User: The target is the serine/threonine protein phosphatase PrpC from Desulfofustis glycolicus.

Target sequence: MVMKEQHLTIDAAGGSRKGVGRRRNEDRFLVQTIGDSTLLAVSDGMGGHPAGDIAAEDILKSLSAREEDISDPLSFLIAAVASAEASILKRVERNTELTGMGATITAALIRASEVFWVHVGDSRLYLFRDGKMQQITKDQSFLQDFIDDGTLTPQQAAEHPMAHVLDQCVGCAEAVPESGAFSIVTGDLLLLCTDGVYRYVGETEIGNLLNTSGDASDQVDRLLKLAVRAGTRDDATAVVAVL

Starting minibinder: QEEILERLEFEIIKLKKKFRKARKGGHDATDRALEDFERFIKAIEKEDMEEDEKEQILEVLRDFKRKLRKAFQ

Modelled complex:
Amino acid sequence: MVMKEQHLTIDAAGGSRKGVGRRRNEDRFLVQTIGDSTLLAVSDGMGGHPAGDIAAEDILKSLSAREEDISDPLSFLIAAVASAEASILKRVERNTELTGMGATITAALIRASEVFWVHVGDSRLYLFRDGKMQQITKDQSFLQDFIDDGTLTPQQAAEHPMAHVLDQCVGCAEAVPESGAFSIVTGDLLLLCTDGVYRYVGETEIGNLLNTSGDASDQVDRLLKLAVRAGTRDDATAVVAVL
Amino acid sequence: QEEILERLEFEIIKLKKKFRKARKGGHDATDRALEDFERFIKAIEKEDMEEDEKEQILEVLRDFKRKLRKAFQ
Repeated sequence: MVMKEQHLTIDAAGGSRKGVGRRRNEDRFLVQTIGDSTLLAVSDGMGGHPAGDIAAEDILKSLSAREEDISDPLSFLIAAVASAEASILKRVERNTELTGMGATITAALIRASEVFWVHVGDSRLYLFRDGKMQQITKDQSFLQDFIDDGTLTPQQAAEHPMAHVLDQCVGCAEAVPESGAFSIVTGDLLLLCTDGVYRYVGETEIGNLLNTSGDASDQVDRLLKLAVRAGTRDDATAVVAVL
Repeated sequence: QEEILERLEFEIIKLKKKFRKARKGGHDATDRALEDFERFIKAIEKEDMEEDEKEQILEVLRDFKRKLRKAFQ
């Protein structure tokens, strides 16, 4: 019987650090095996404490709530986001003081030699391959359209008072997720992270770190330490999968 | 200040969704959505925040309104 080609062995880990001066960490992450698949996610909660915490937790609960055979990975991911959106909206209906609660979601499901992903907001999924970082997701930020049409340079947008204003979030109003799939090979690395990481650490520095030896847990720990040294004051969260 | 930016974020997301729906609803729905956006800009003008930051915010909001109006012509 031939067994060797069905699964990549996945070395995956996540970690999170509370921002300096914050009472509570509003980021969440998930690393979970479901059947023949590995599920990875990061979520950045918004709407202030405790609303942001609850929103991020609801999203990850919808992703992790089932022990079932996943017949269609993209449909599974999209449905989980829709379910989380409904849950958040119901909470706001019951307590209007939670108005404005929401969270980002970037999630990836690895099965065999494919990655399926879903994305709302400005957390990110990167592919590291052959020493190069590739951002798979496109940030859903308000100023992104101004960068795209040339009204603002990327530097002007990063320094703008609205630099962190999202274009979409789960729970905010009829979020429309982006999704997709891509193939992976042995030696690839996936990074999911919240903006507390990438706003302060450039892609070159992240890539240099990921090019060093170590398991996924080592990579996460070093990346979060690098974000702290780079001066992040936001909650910072990363998930790494070494393929 | 951080609370104001979070409220701004939520309102911008809601307004963009309203505009997307208004494109399907014809000229009257589009006009109402533009009026709602103008009221939002005027509310920001009255906020108690740093004047330099306020003006930077208002500049992008006014530019965004102008772009939306062009898109519906």

Model: All structures and binding outcomes here are computed predictions, not measurements.

User: What do Lys17→Met and Lys21→Glu do in the binder's first helix? Lys17 touches target Ala173, and Lys21 grazes target Glu174.

Model: Predicted affinity rises, making this the working design. Met17 rests against target Cys172, while Glu21 has no lasting contact. A nonpolar side chain may suit that cysteine, though either mutation could be responsible.

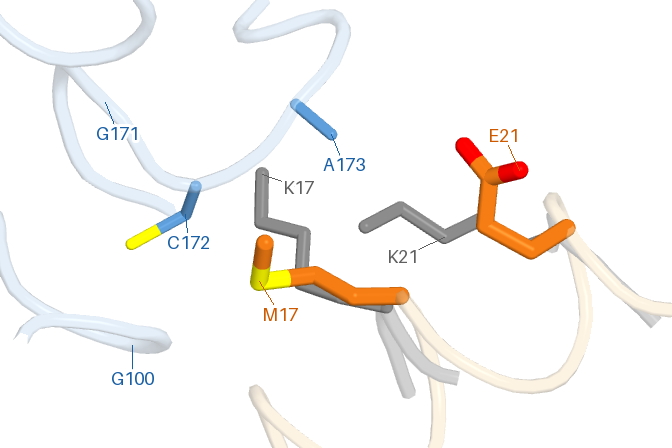
Lys17→Met and Lys21→Glu near target Cys172 and Ala173, with old side chains gray, new ones orange and target residues blue. The close-ups each come from a single predicted structure, whose polar contacts are dashed; some don't hold up in repeat predictions, and the text doesn't count them.

User: What about Arg20→Asn with Gln56→Glu? Arg20 touches target Glu174; Gln56, in the third helix, meets target His160 and Pro161, with a backbone hydrogen bond to His160.

Model: Predicted affinity is about the same, so the working design stays. Both replacements keep those contacts, which apparently don't require the original side chains.

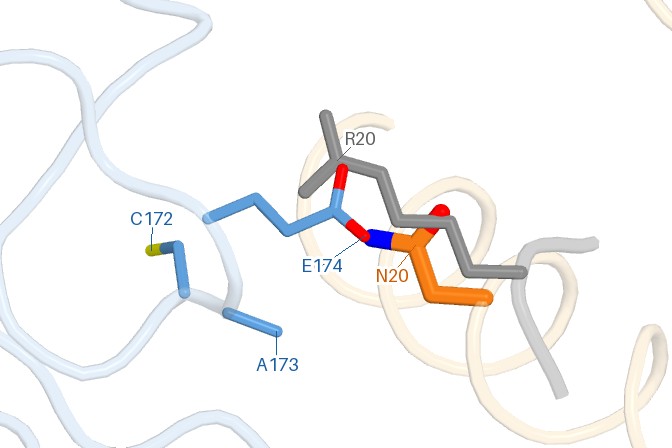
Arg20→Asn beside target Cys172, Ala173 and Glu174.

User: And Arg20→Lys with Asp63→Ser? Asp63 lies against target Phe146.

Model: The ranking hardly moves, and neither is kept. Lys20 still touches target Glu174 and adds a hydrogen bond to Ala173's backbone, while Ser63 still meets Phe146. Both positions seem tolerant.

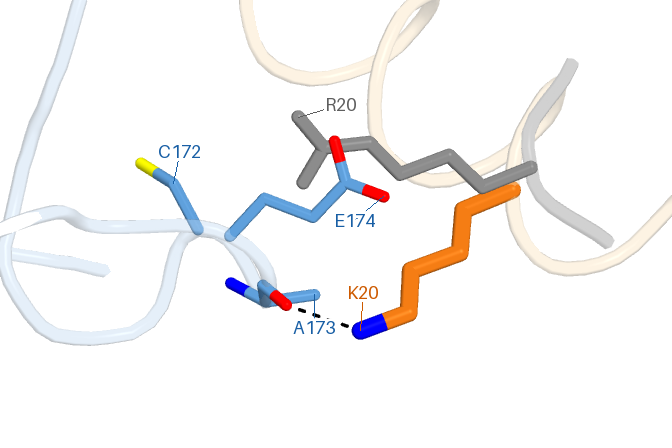
Arg20→Lys beside target Cys172, Ala173 and Glu174.

User: Ile13, in the first helix, touches target Met46 and Cys172. What does Ile13→Phe do?

Model: The modelled interaction gets stronger, and Phe13 joins the working design. It keeps those contacts and also reaches target Leu166, Asp167, Gln168 and Cys169. The broad ring probably covers more of this loop than isoleucine can.

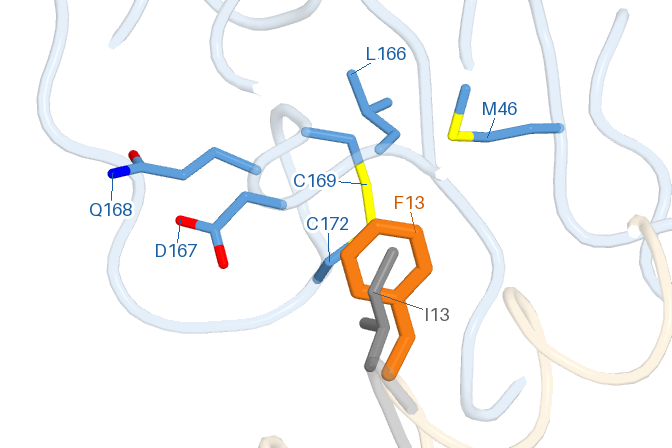
Ile13→Phe among target Met46, Leu166 to Cys169, and Cys172.

User: How about Lys16→Asn with Asp63→Leu? Lys16 forms a salt bridge and a backbone hydrogen bond with target Asp167. Asp63 touches target Phe146, near the like-charged Asp149.

Model: This design is predicted to bind worse and is dropped. Asn16 hydrogen-bonds to target Asp167, and Leu63 still meets Phe146, but binder Glu9 loses target Leu166. The missing salt bridge may outweigh any relief from charge repulsion.

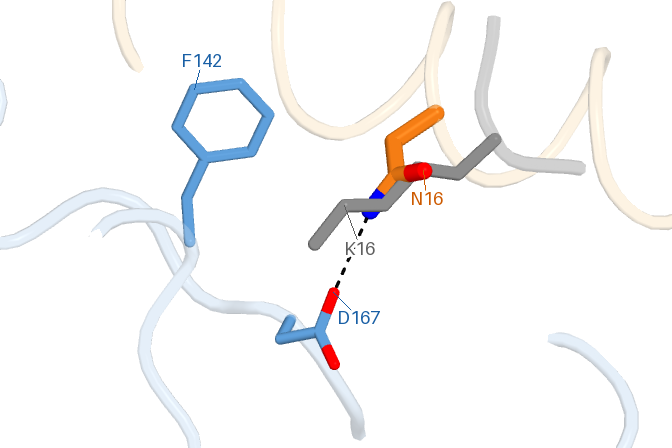
Lys16→Asn near target Phe142 and Asp167.

User: What happens with Ile12→Thr and Ile57→Asp? Ile12 touches target Phe142, and Ile57 touches target Pro161 and Met162.

Model: Predicted affinity falls sharply, so both are discarded. The binder can't be placed reliably, leaving its contacts unknown. Putting polar or charged groups against this hydrophobic surface is a plausible cause.

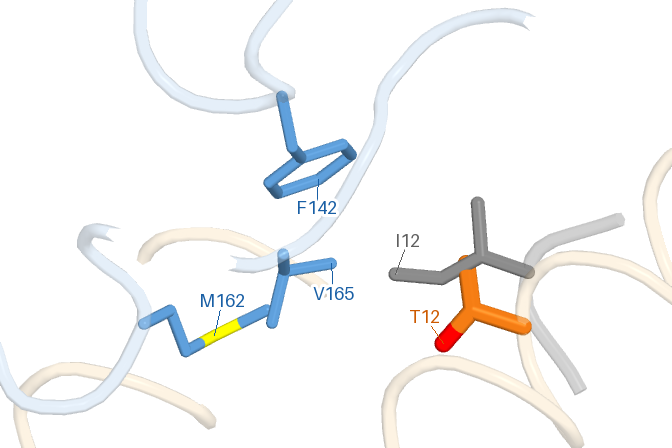
Ile12→Thr, overlaid on the earlier pose, near target Phe142, Met162 and Val165.

User: And Lys16→His with Val60→Ile? Lys16 pairs with target Asp167, while Val60 sits among target Phe142, Leu143, Phe146, His160 and Met162.

Model: It ranks lower and is set aside. The binder shifts, with Ile60 trading target Phe142 for Leu152. His16 touches Phe142 and hydrogen-bonds to Asp167 without a salt bridge. Either the lost charge or the extra bulk at 60 could be to blame.

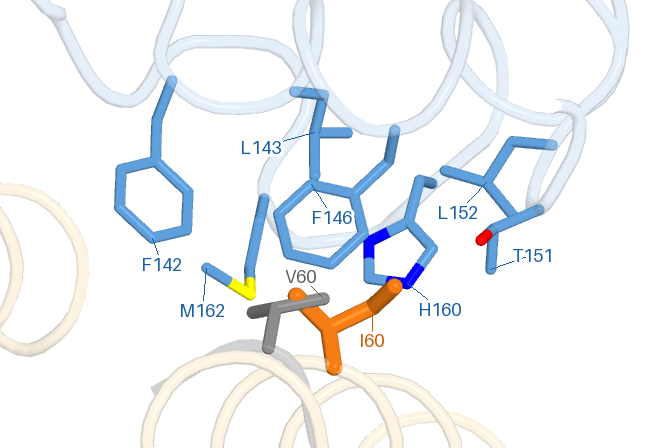
Val60→Ile among target Phe142, Leu143, Phe146, Leu152, His160 and Met162.

User: What does Ile12→Leu do alone, next to target Phe142?

Model: Predicted binding is essentially unchanged, and Ile12 stays. Leucine also contacts Phe142, so a similarly sized hydrophobic side chain seems to serve equally well.

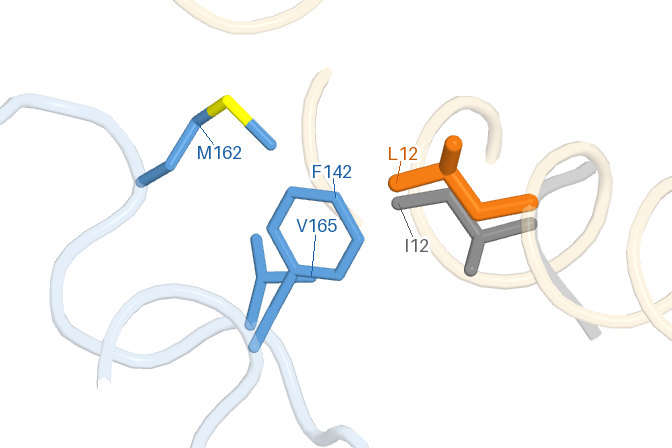
Ile12→Leu near target Phe142, Met162 and Val165.

User: What about Glu9→Arg with Phe64→Ile? Glu9 touches target Val165 and Leu166, hydrogen-bonding to the latter's backbone. Phe64 meets target Phe142.

Model: The modelled interaction gets much weaker, and neither is kept. Arg9 leaves target Leu166, touching Met46 and Val165 and bonding to Gly100's backbone. Ile64 meets Phe142 and Phe146, but binder Val60 loses Phe142. Both the lost Leu166 bond and the altered packing may contribute.

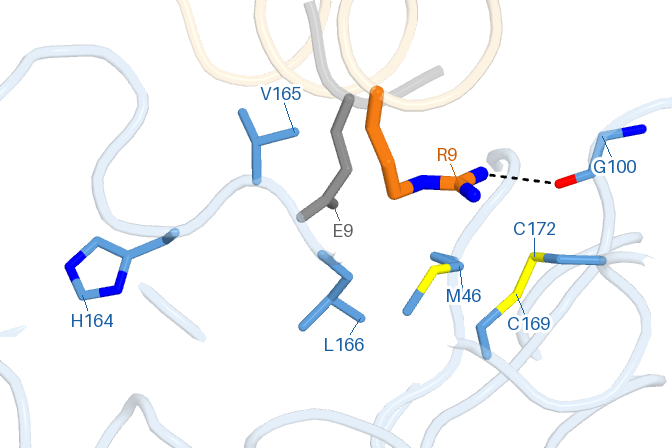
Glu9→Arg near target Met46, Gly100, Val165 and Leu166.

User: And Glu9→Phe alone, at that same site by target Val165 and Leu166?

Model: It ranks about level, leaving the working design as it is. Phe9 contacts target Met46, Leu166, Cys169 and Cys172 without the hydrogen bond, while binder Phe13 loses Leu166, Asp167 and Gln168. Gains and losses may cancel.

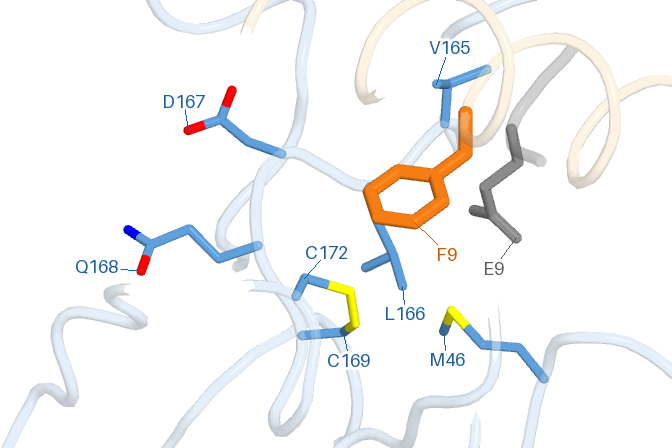
Glu9→Phe among target Met46, Val165 to Cys169, and Cys172.

User: How do Leu5→Ile and Glu9→Gln fare? Leu5 only brushes target Pro161 and Val165, and Glu9 bonds to target Leu166's backbone.

Model: Predicted affinity increases, and both enter the working design. Gln9 keeps the bond and adds target Met46, while Ile5 remains peripheral. A neutral amide plausibly suits these nonpolar neighbours better than a carboxylate, though neither mutation is tested alone.

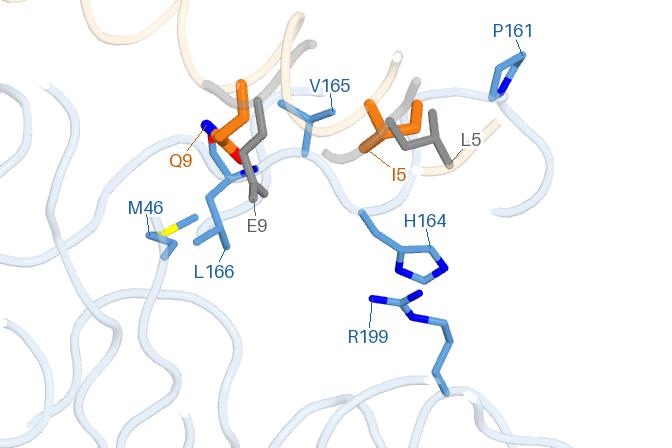
Glu9→Gln and Leu5→Ile near target Met46, Pro161, Val165 and Leu166.

User: With Gln9 touching target Met46, Val165 and Leu166, what does Gln9→Arg do?

Model: The design is predicted to bind worse, so Gln9 stays. Arg9 still touches target Leu166 but bonds to His164's backbone instead, and loses Met46 and Val165. It may be too long and too charged for this spot.

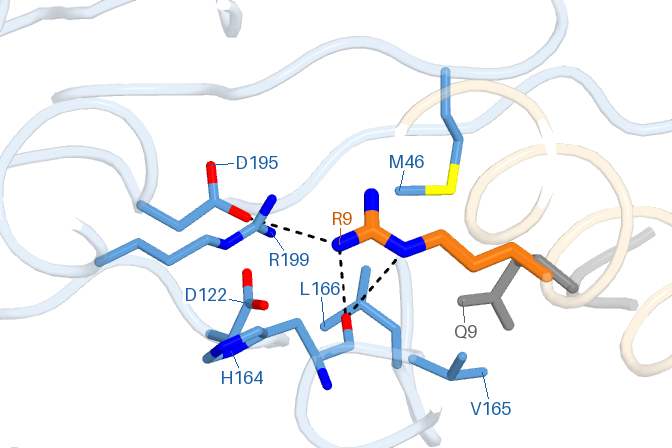
Gln9→Arg near target Met46, His164, Val165 and Leu166.

User: What about Lys16→Val with Glu53→Met? Lys16 holds target Asp167, and Glu53 touches target Pro161.

Model: Predicted affinity decreases steeply, and the pair is dropped. Met53 keeps target Pro161. Val16 touches Phe142 and Asp167 but can form neither of lysine's polar bonds, and binder Gln9 loses its bond to Leu166. Lys16 may help hold the first helix in position.

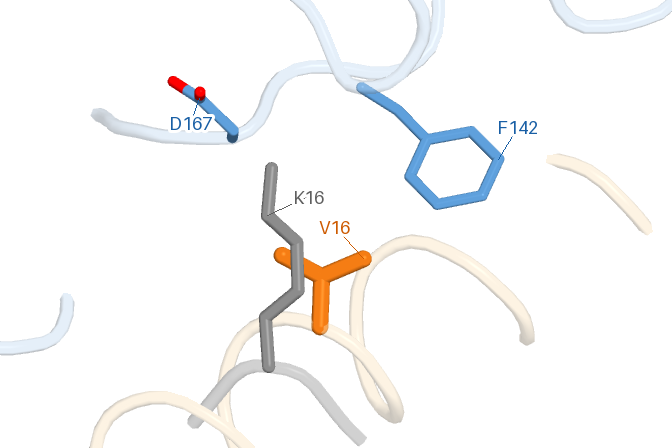
Lys16→Val near target Phe142 and Asp167.

User: And Ile12→Arg with Glu53→Arg, which touch target Phe142 and Pro161 respectively?

Model: This design ranks far lower and isn't kept. Both contacts persist, and Arg12 even adds target Val165 and a salt bridge to Asp167, so contacts alone don't explain the drop. Burying a charge beside Phe142 may be costly, but position 53 could also matter.

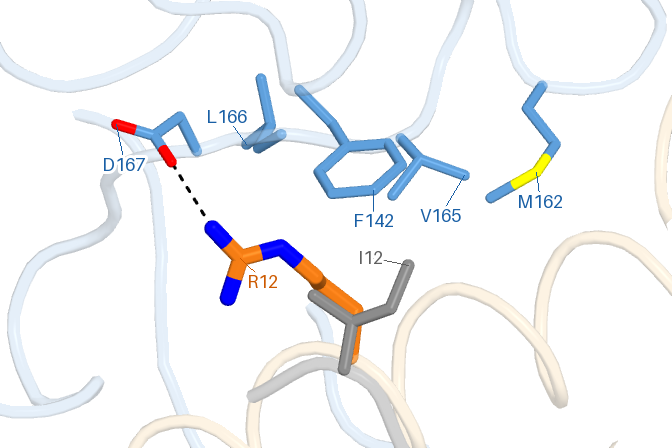
Ile12→Arg near target Phe142, Val165 and Asp167.

User: What do Ile5→Val and Phe13→Leu do? Ile5 grazes target Pro161 and Val165, while Phe13 spans target Leu166 to Cys169, plus Cys172.

Model: The modelled interaction gets weaker, so the working design stands. Val5 stays peripheral, and Leu13 retains only target Cys172. Losing the ring's reach is the likelier cause.

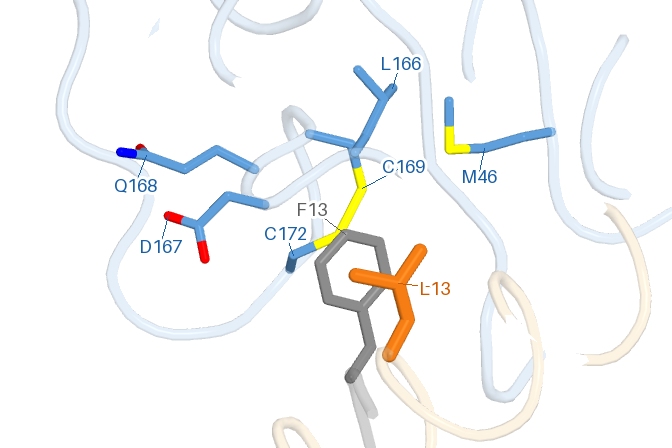
Phe13→Leu among target Met46, Leu166 to Cys169, and Cys172.

User: How about Phe13→Ile, on that same loop, with Arg23→Ser? Arg23 forms a salt bridge with target Glu174.

Model: Predicted affinity falls, and neither is adopted. Ile13 reaches only target Cys172, and Ser23 makes no lasting contact. This fits the earlier preference for phenylalanine, though the lost salt bridge may add to it.

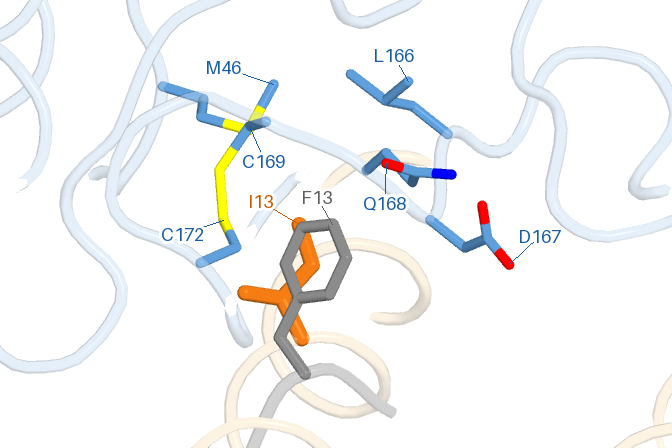
Phe13→Ile among target Met46, Leu166 to Cys169, and Cys172.

User: And Gln9→Ala with Asp63→Ala? Gln9 meets target Met46, Val165 and Leu166, and Asp63 meets target Phe146.

Model: It ranks lower and is set aside. Ala63 keeps target Phe146, but Ala9 only skims Met46 and Val165 and loses the Leu166 bond. Since a small serine was tolerated at 63, position 9 is the likelier cause.

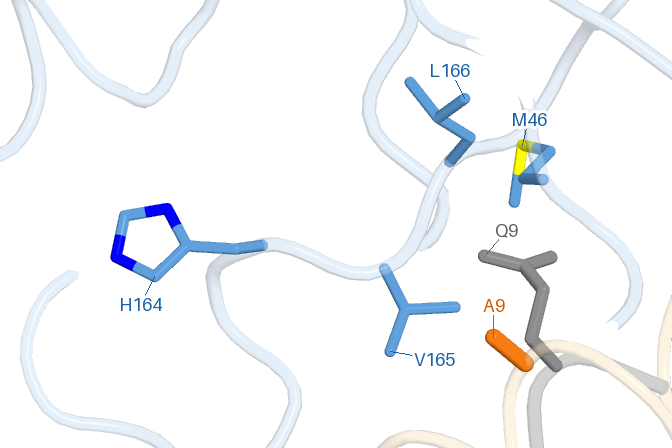
Gln9→Ala near target Met46, His164, Val165 and Leu166.

User: Which design is best overall?

Model: The one carrying Leu5→Ile, Glu9→Gln, Ile13→Phe, Lys17→Met and Lys21→Glu. It is predicted to bind far better than the start, with a confidently modelled interface.

Final sequence: QEEIIERLQFEIFKLKMKFREARKGGHDATDRALEDFERFIKAIEKEDMEEDEKEQILEVLRDFKRKLRKAFQ

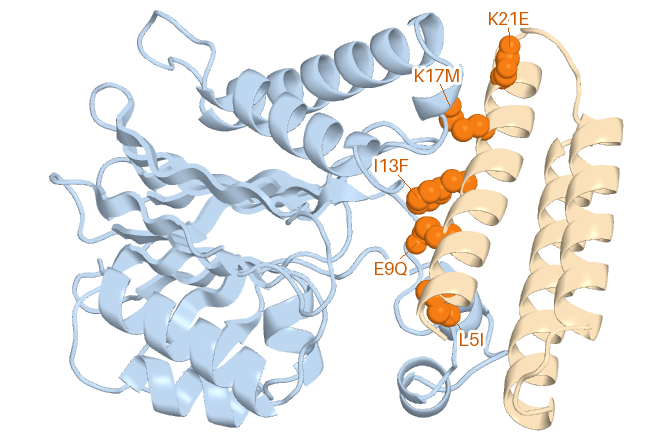
The final complex, with the target pale blue, the binder pale orange and the changed side chains as orange spheres.

User: What does this target want from a binder?

Model: On the binder's first helix, the predictions most clearly favor phenylalanine at 13, covering the target loop from Leu166 to Cys172. They also favor glutamine at 9, bonded to target Leu166's backbone, and isoleucine or leucine at 12, against target Phe142. Lysine at 16 pairs with target Asp167, and methionine at 17 meets target Cys172, though both were only changed alongside other mutations.

On the third helix, binder Ile57, Val60 and Phe64 cover the target's hydrophobic patch of Phe142, Leu143, Phe146, Pro161 and Met162, and look worth keeping. Binder positions 20, 56 and 63 seem more forgiving.

The predictions argue against arginine or alanine at 9, smaller aliphatic side chains at 13 and losing the charge at 16. Polar or charged residues at 12 and 57 also look risky, though that evidence comes from paired mutations.